# Nanobody interface with a methylated-DNA–protein-cysteine methyltransferase

Target sequence: MLSASFYTKIGLLSISEAKGSIVSLNWEEKDTKRKTDVASELIKEARRQVEAFLEGNLVVFNLPISPGGSVFQRKVYDQLSNICFGEIRTYGDIAKTIHSGPRPVGNACASNPLPIIIPCHRVLSKTGLGGYSGPGGVETKKFLLDLERNTQKNK

Starting nanobody (VHH) sequence: QVQLVESGGGLVQAGGSLRLSCAASRSDVRVYLMGWYRQAPGKQRELVADIPMIGVAKYADSVKGRFTIARDNAKNTAYLQMNSLKPEDTAVYYCNAIVGGEDQEDLWGQGTQVTVSS

Structure prediction before any mutation:
Amino acid sequence: MLSASFYTKIGLLSISEAKGSIVSLNWEEKDTKRKTDVASELIKEARRQVEAFLEGNLVVFNLPISPGGSVFQRKVYDQLSNICFGEIRTYGDIAKTIHSGPRPVGNACASNPLPIIIPCHRVLSKTGLGGYSGPGGVETKKFLLDLERNTQKNK
Amino acid sequence: QVQLVESGGGLVQAGGSLRLSCAASRSDVRVYLMGWYRQAPGKQRELVADIPMIGVAKYADSVKGRFTIARDNAKNTAYLQMNSLKPEDTAVYYCNAIVGGEDQEDLWGQGTQVTVSS
Repeated sequence: MLSASFYTKIGLLSISEAKGSIVSLNWEEKDTKRKTDVASELIKEARRQVEAFLEGNLVVFNLPISPGGSVFQRKVYDQLSNICFGEIRTYGDIAKTIHSGPRPVGNACASNPLPIIIPCHRVLSKTGLGGYSGPGGVETKKFLLDLERNTQKNK
Repeated sequence: QVQLVESGGGLVQAGGSLRLSCAASRSDVRVYLMGWYRQAPGKQRELVADIPMIGVAKYADSVKGRFTIARDNAKNTAYLQMNSLKPEDTAVYYCNAIVGGEDQEDLWGQGTQVTVSS
């Protein structure tokens, strides 16, 4: 498994690949970062797409991904990937589609191994933003939602 | 070519306050994470606080509730408000910033002495 880290507007991100697919995107902290970066061509392309997305210059990711997880988690991630740039759903909307409840869907979203690329930030609670697992939590989610709204307005 | 320009240190009595500033010498470069580390005599350098461009600040446990970090992204400047200072806060404070594009650089200021007398 190969990984590399890079600083972004929303913190230090690490991207990992295995067997020709991107398998995780995580926030890291500077002081706990290991110096084992190996940036394959796939990781470099993933970084390029993530950076372009954060600048409002990309609306659809085109990367081979392989999120792990249970059968249920992967059903949730498939539904998340169907939410287009600038669109939102509620946890209840997702739950209805896969015949589950909002709480199990929320738990799967919190476990999303590929945030940003698999757009868990596009899923909100009925009454507000809900949670977000990255550092900065709700602030990061708000930034991502505002980015998508502002990009559509300027187009 | 980018330098970190630090200011705001000095001598203060316990219970007092100081405000540190750190500015990147150019405004036309991207500055990502900004923060402060400190090193007291006989101790290792430790993180005090840092802040990304977007998101929330992180603080060492020893300064939570007393110190506040903020930044002005338009000026590439960070500020550390240090309240309720204790003699244990005496150290050299180093500004740290991550600067640049594809090859990101870890820059350090020269350090600013903060001395808290009892």

The target was the constitutive methylated-DNA–protein-cysteine methyltransferase from Alphaproteobacteria. Its site comprised a strand and loop running from Phe6 to Gly11, a charged loop from Glu29 to Asp31, a helix bearing Arg47 and Glu55, and a patch around Gly136 and Phe143. Numbering is sequential along each chain and follows no antibody scheme.

All structures and binding outcomes described here were computed rather than measured. Each variant was built on the parent sequence, meaning the best design up to that point.

## The target's Tyr7 to Ile10 segment and Lys30

Predicted binding by the variant changing isoleucine 54 to lysine and isoleucine 98 to leucine fell far behind that of the parent sequence. Binder Ile54 had rested against target Lys9, Ile10 and Phe143, and binder Ile98 against target Tyr7. The variant could not be placed reliably, so its contacts were unknown. A positive charge may have suited the largely nonpolar patch beside Lys9 poorly.

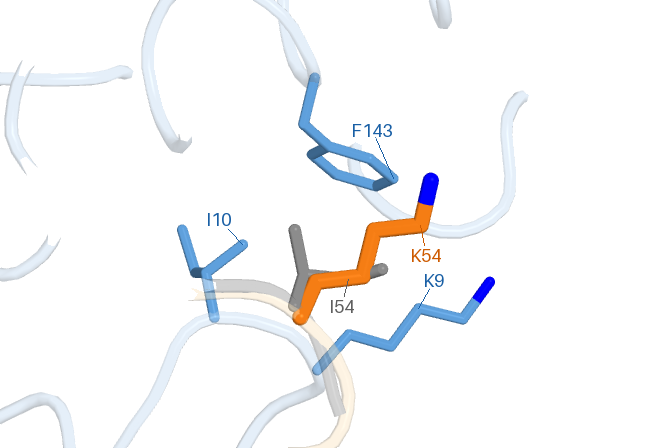
Isoleucine 54 to lysine, overlaid on the parent pose near target Lys9, Ile10 and Phe143, with the old side chain gray, the new one orange and target residues blue. Each close-up shows one of several predicted models, with close polar atoms joined by dashes; only those that persist from model to model count as bonds in the text.

Changing glutamine 104 to leucine and aspartate 106 to alanine made the binder far inferior to the parent sequence in the predictions. Binder Gln104 had lain against target Tyr7 and hydrogen-bonded to its backbone, while Asp106 had formed a salt bridge with target Lys30. Neither new side chain could supply those polar bonds, which may explain why no dependable binding arrangement emerged.

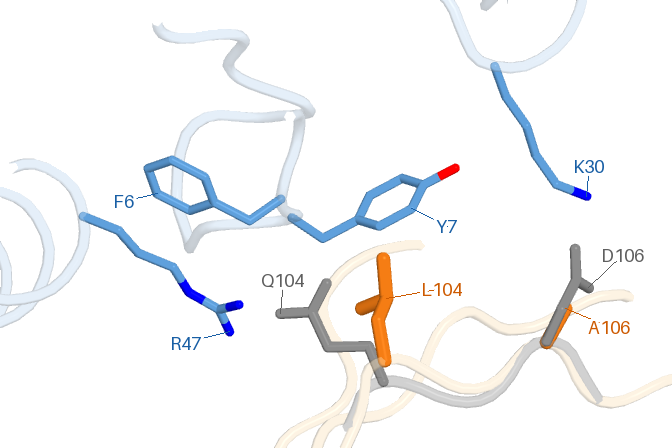
Glutamine 104 to leucine and aspartate 106 to alanine, overlaid on the parent pose with target Phe6, Tyr7, Lys30 and Arg47.

Two changes were made in CDR3: asparagine 96 to glutamate and isoleucine 98 to methionine. The predicted outcome was a steep decline. Glu96 replaced a hydrogen bond to target Lys30 with a salt bridge, and Met98 stayed against target Tyr7. However, binder Tyr37 lost its hydrogen bond to target Asp31, and binder Leu33 and Lys58 lost packing against the same loop, suggesting a disturbed fit.

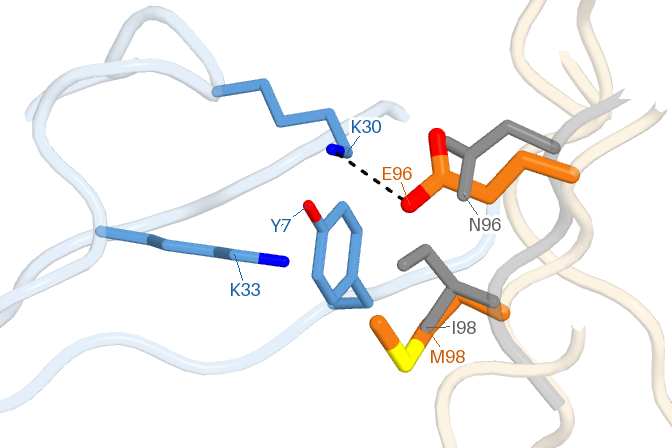
Asparagine 96 to glutamate and isoleucine 98 to methionine, with target Tyr7, Lys30 and Lys33.

When glycine 101 was changed to threonine and aspartate 106 to glutamate, the nanobody was predicted to bind better. Thr101 kept the backbone hydrogen bond to target Arg47, and Glu106 kept the salt bridge to target Lys30. Binder Tyr32 gained contact with target Lys9, and framework Tyr37 gained a hydrogen bond to Lys30. A stiffer loop or a longer acidic side chain could have helped. Both changes were carried forward.

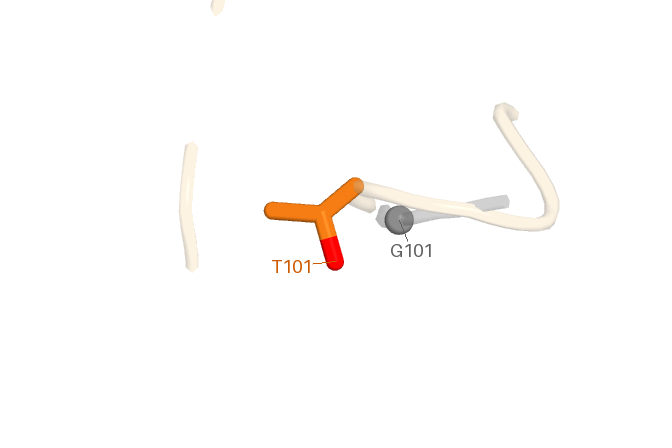
Glycine 101 to threonine, with no target residue near enough to show.

## Around target Tyr7 and Lys9

With methionine 53 changed to leucine and glutamine 104 to tyrosine, the binder was predicted to underperform the parent sequence by a wide margin. Tyr104 preserved glutamine's contacts, reached target Phe6 and hydrogen-bonded to target Arg47, but binder Thr101 lost its own bond to that arginine. Leu53 still touched target Lys9, though without the backbone hydrogen bond Met53 had made.

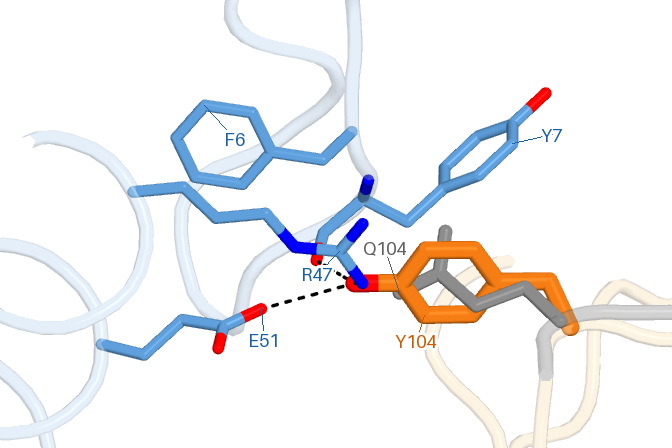
Glutamine 104 to tyrosine, with target Phe6, Tyr7, Arg47 and Glu51.

Modelled binding by the methionine 53 to glutamate variant trailed that of the parent sequence. Glu53 lay against target Lys9 but formed no salt bridge and lost the backbone hydrogen bond. Binder Tyr32, Tyr37 and Thr101 also lost contacts. Methionine's flexible, nonpolar chain apparently suited this spot better than an opposite charge did.

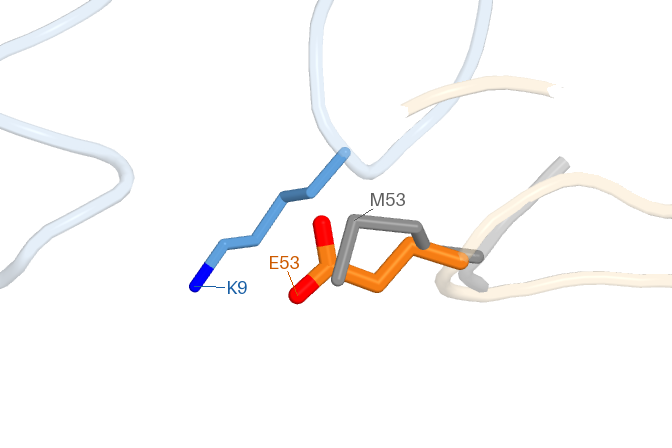
Methionine 53 to glutamate, beside target Lys9.

In terms of predicted binding, changing tyrosine 32 to aspartate and lysine 58 to arginine left the nanobody far below the parent sequence. Asp32 hydrogen-bonded to the backbone of target Lys9 but gave up the ring's packing against target Tyr7 and Lys9. Arg58 kept the salt bridge to target Glu29 and bonded to the backbone of target Lys30, while binder Asn96 lost its bond to that lysine. The new polar contacts seemingly could not repay these losses.

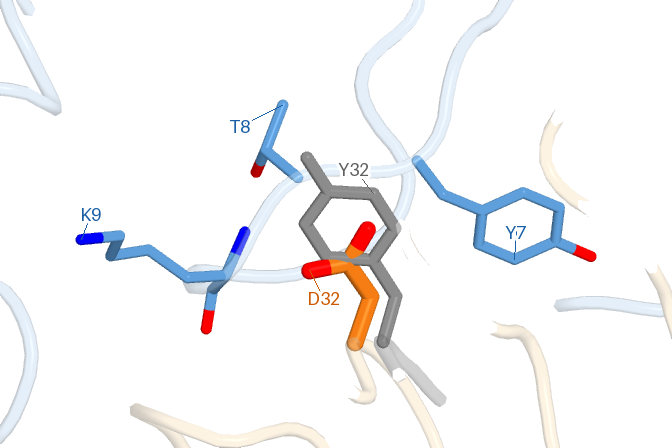
Tyrosine 32 to aspartate, with target Tyr7, Thr8 and Lys9.

The next variant changed tyrosine 32 to glutamine and isoleucine 54 to valine. Computed binding declined. Gln32 traded packing against target Lys9 for a hydrogen bond to its backbone, and Val54 retained all of isoleucine's partners. Binder Leu33 lost contact with target Tyr7, and binder Tyr37 no longer packed against target Asp31. The smaller side chains may have filled the interface less snugly.

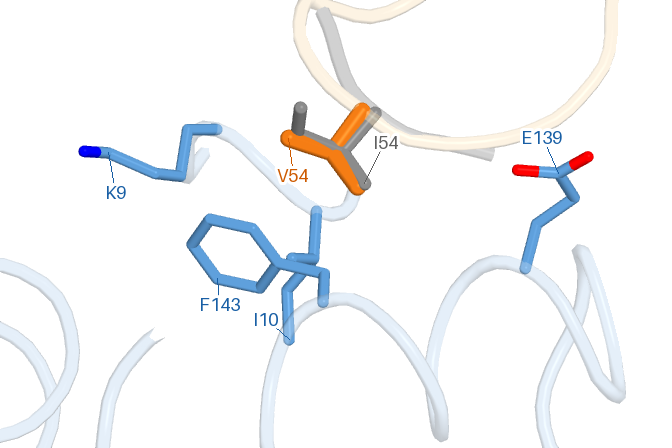
Isoleucine 54 to valine, with target Lys9, Ile10, Glu139 and Phe143.

Once asparagine 96 was changed to aspartate and glutamine 104 to leucine, the nanobody was expected to bind much worse. Asp96 turned the hydrogen bond with target Lys30 into a salt bridge. Leu104 stayed against target Tyr7 but could not bond to its backbone, and binder Met53 lost its backbone bond to target Lys9. Again, an extra acid near Lys30 accompanied losses elsewhere.

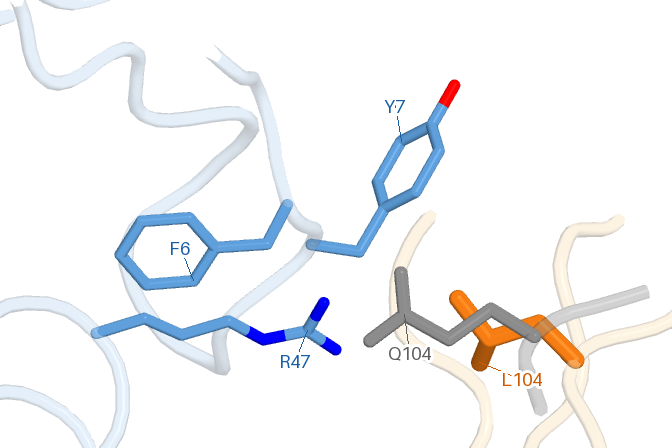
Glutamine 104 to leucine, with target Phe6, Tyr7 and Arg47.

## The target's Gly136 patch and Tyr7 strand

With glycine 55 changed to serine, the binder roughly matched the parent sequence in predicted binding. Gly55 had only grazed target Gly136 and Glu139, and Ser55 made no lasting contact, consistent with a peripheral position. Binder Leu33 lost contact with target Tyr7, and Met53 its backbone bond to target Lys9, at no evident cost. The change was not kept.

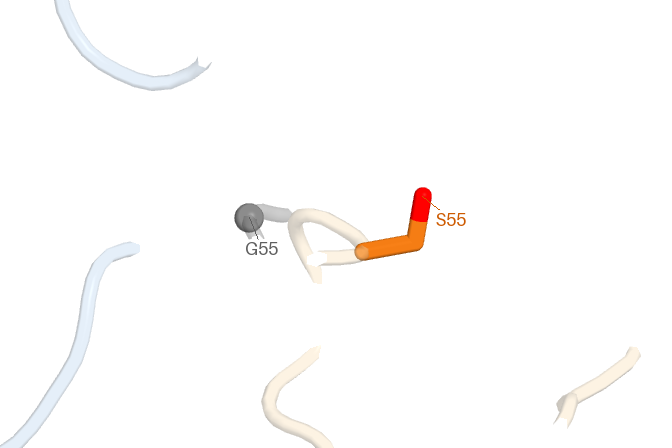
Glycine 55 to serine, with the parent overlaid on the variant's pose and no target residue near enough to show.

Predicted binding by the variant changing valine 56 to leucine and glutamine 104 to asparagine lagged far behind that of the parent sequence. Leu56 touched target Gly136 as valine had. Asn104 remained against target Tyr7 but lost the bond to its backbone, plausibly because the shorter amide could not reach. Binder Met53 and Thr101 also lost their backbone hydrogen bonds.

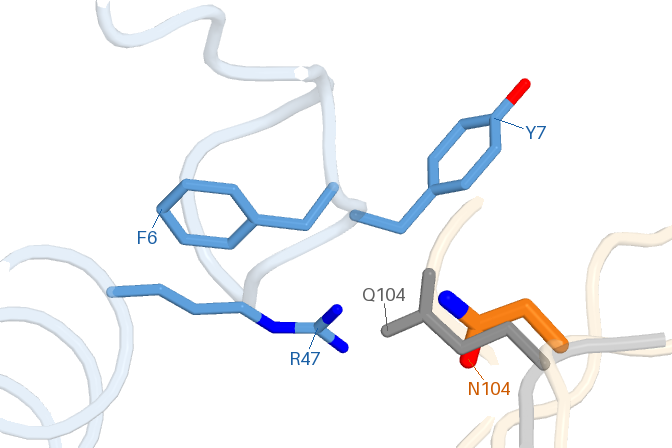
Glutamine 104 to asparagine, with target Phe6, Tyr7 and Arg47.

Changing methionine 53 to isoleucine and glutamine 104 to tyrosine made the modelled binder inferior to the parent sequence. Ile53 preserved methionine's contacts with target Lys9. Tyr104 again bonded to target Arg47 while binder Thr101 let go of it, suggesting that the bulky ring competed with an existing interaction.

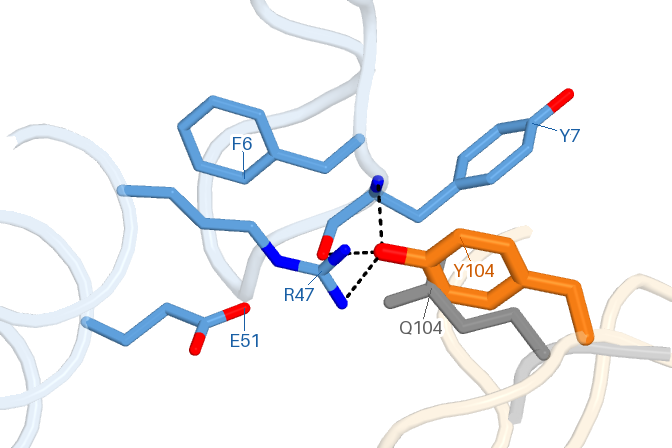
Glutamine 104 to tyrosine, with target Phe6, Tyr7, Arg47 and Glu51.

## The target loops bearing Ile10 and Lys30

Proline 52 was changed to asparagine and glutamate 106 to serine. The predicted outcome was an improvement. Pro52 had only brushed target Lys9 to Gly11, whereas Asn52 settled against Ile10. Binder Ile54 gained contact with target Thr140 while losing its backbone bond to Lys9, so removing proline may have let CDR2 reseat. Ser106 scarcely reached target Lys30, and the salt bridge was gone. Both changes entered the parent sequence.

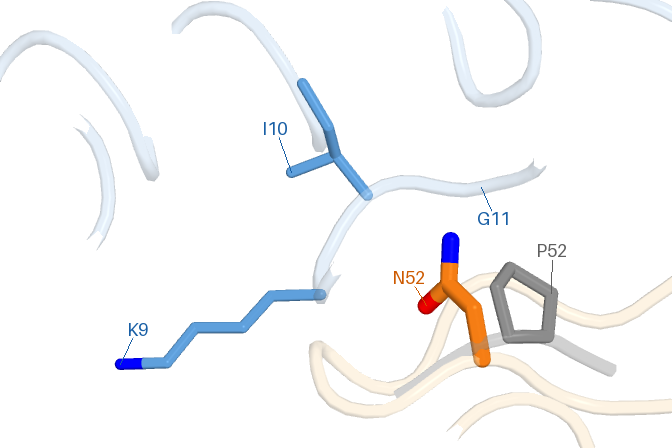
Proline 52 to asparagine, with target Lys9, Ile10 and Gly11.

When serine 106 was changed back to glutamate, the nanobody was predicted to bind better. Unlike the short, neutral serine, Glu106 lay along target Lys30 and formed a salt bridge with it. This isolated the benefit of glutamate and implied that Asn52 had driven the preceding gain. The change was kept.

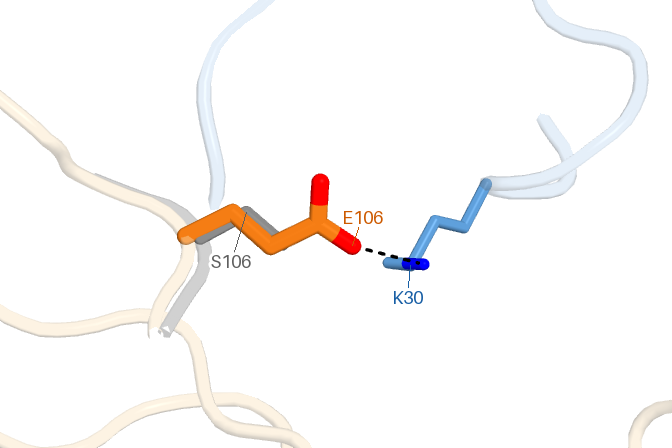
Serine 106 to glutamate, beside target Lys30.

With leucine 33 changed to arginine and methionine 53 to leucine, the binder underperformed the parent sequence in the predictions. Arg33 still touched target Tyr7 but replaced leucine's packing against target Lys30 with a nearby positive charge, probably a repulsive one. Leu53 kept methionine's contacts. Binder Ile54 regained its backbone bond to target Lys9, but the hydrogen bond to target Asp31 and packing against target Gly136 and Thr140 disappeared.

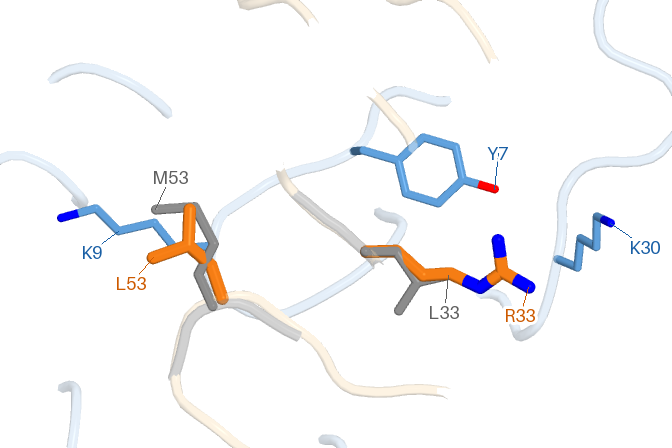
Leucine 33 to arginine and methionine 53 to leucine, with target Tyr7, Lys9 and Lys30.

## The whole interface

The best design combined proline 52 to asparagine, glycine 101 to threonine and aspartate 106 to glutamate. It had a confidently modelled interface and was predicted to bind far better than the starting nanobody.

Final sequence: QVQLVESGGGLVQAGGSLRLSCAASRSDVRVYLMGWYRQAPGKQRELVADINMIGVAKYADSVKGRFTIARDNAKNTAYLQMNSLKPEDTAVYYCNAIVGTEDQEELWGQGTQVTVSS

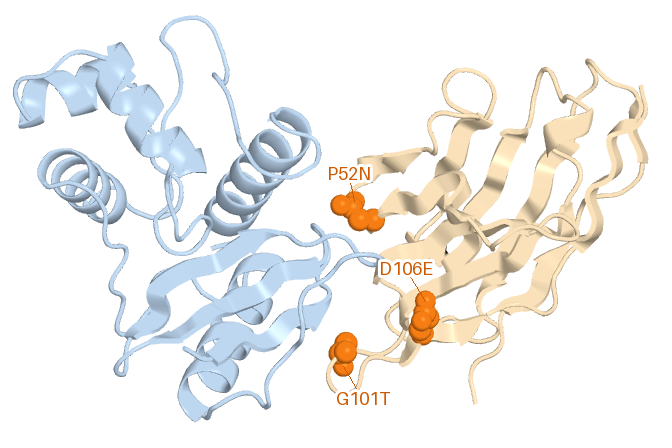
The final complex, with the target pale blue, the binder pale orange and side chains that differ from the start as orange spheres.

The predictions most clearly favored binder Asn52 against target Ile10, binder Glu106 paired with target Lys30, and methionine over glutamate at binder position 53, beside target Lys9. Evidence from paired changes was less direct. It favored an aromatic ring at binder position 32, nonpolar side chains at 33 and 54, a neutral amide at 96, and glutamine at 104 to reach the backbone of target Tyr7. Binder Thr101 was never assessed alone, and position 55 tolerated serine.

The predictions disfavored variants with a positive charge at binder position 33 or 54, an acid at 32, 53 or 96, or any replacement tried at 98 or 104. New salt bridges and hydrogen bonds generally did not pay off when existing contacts were lost around them.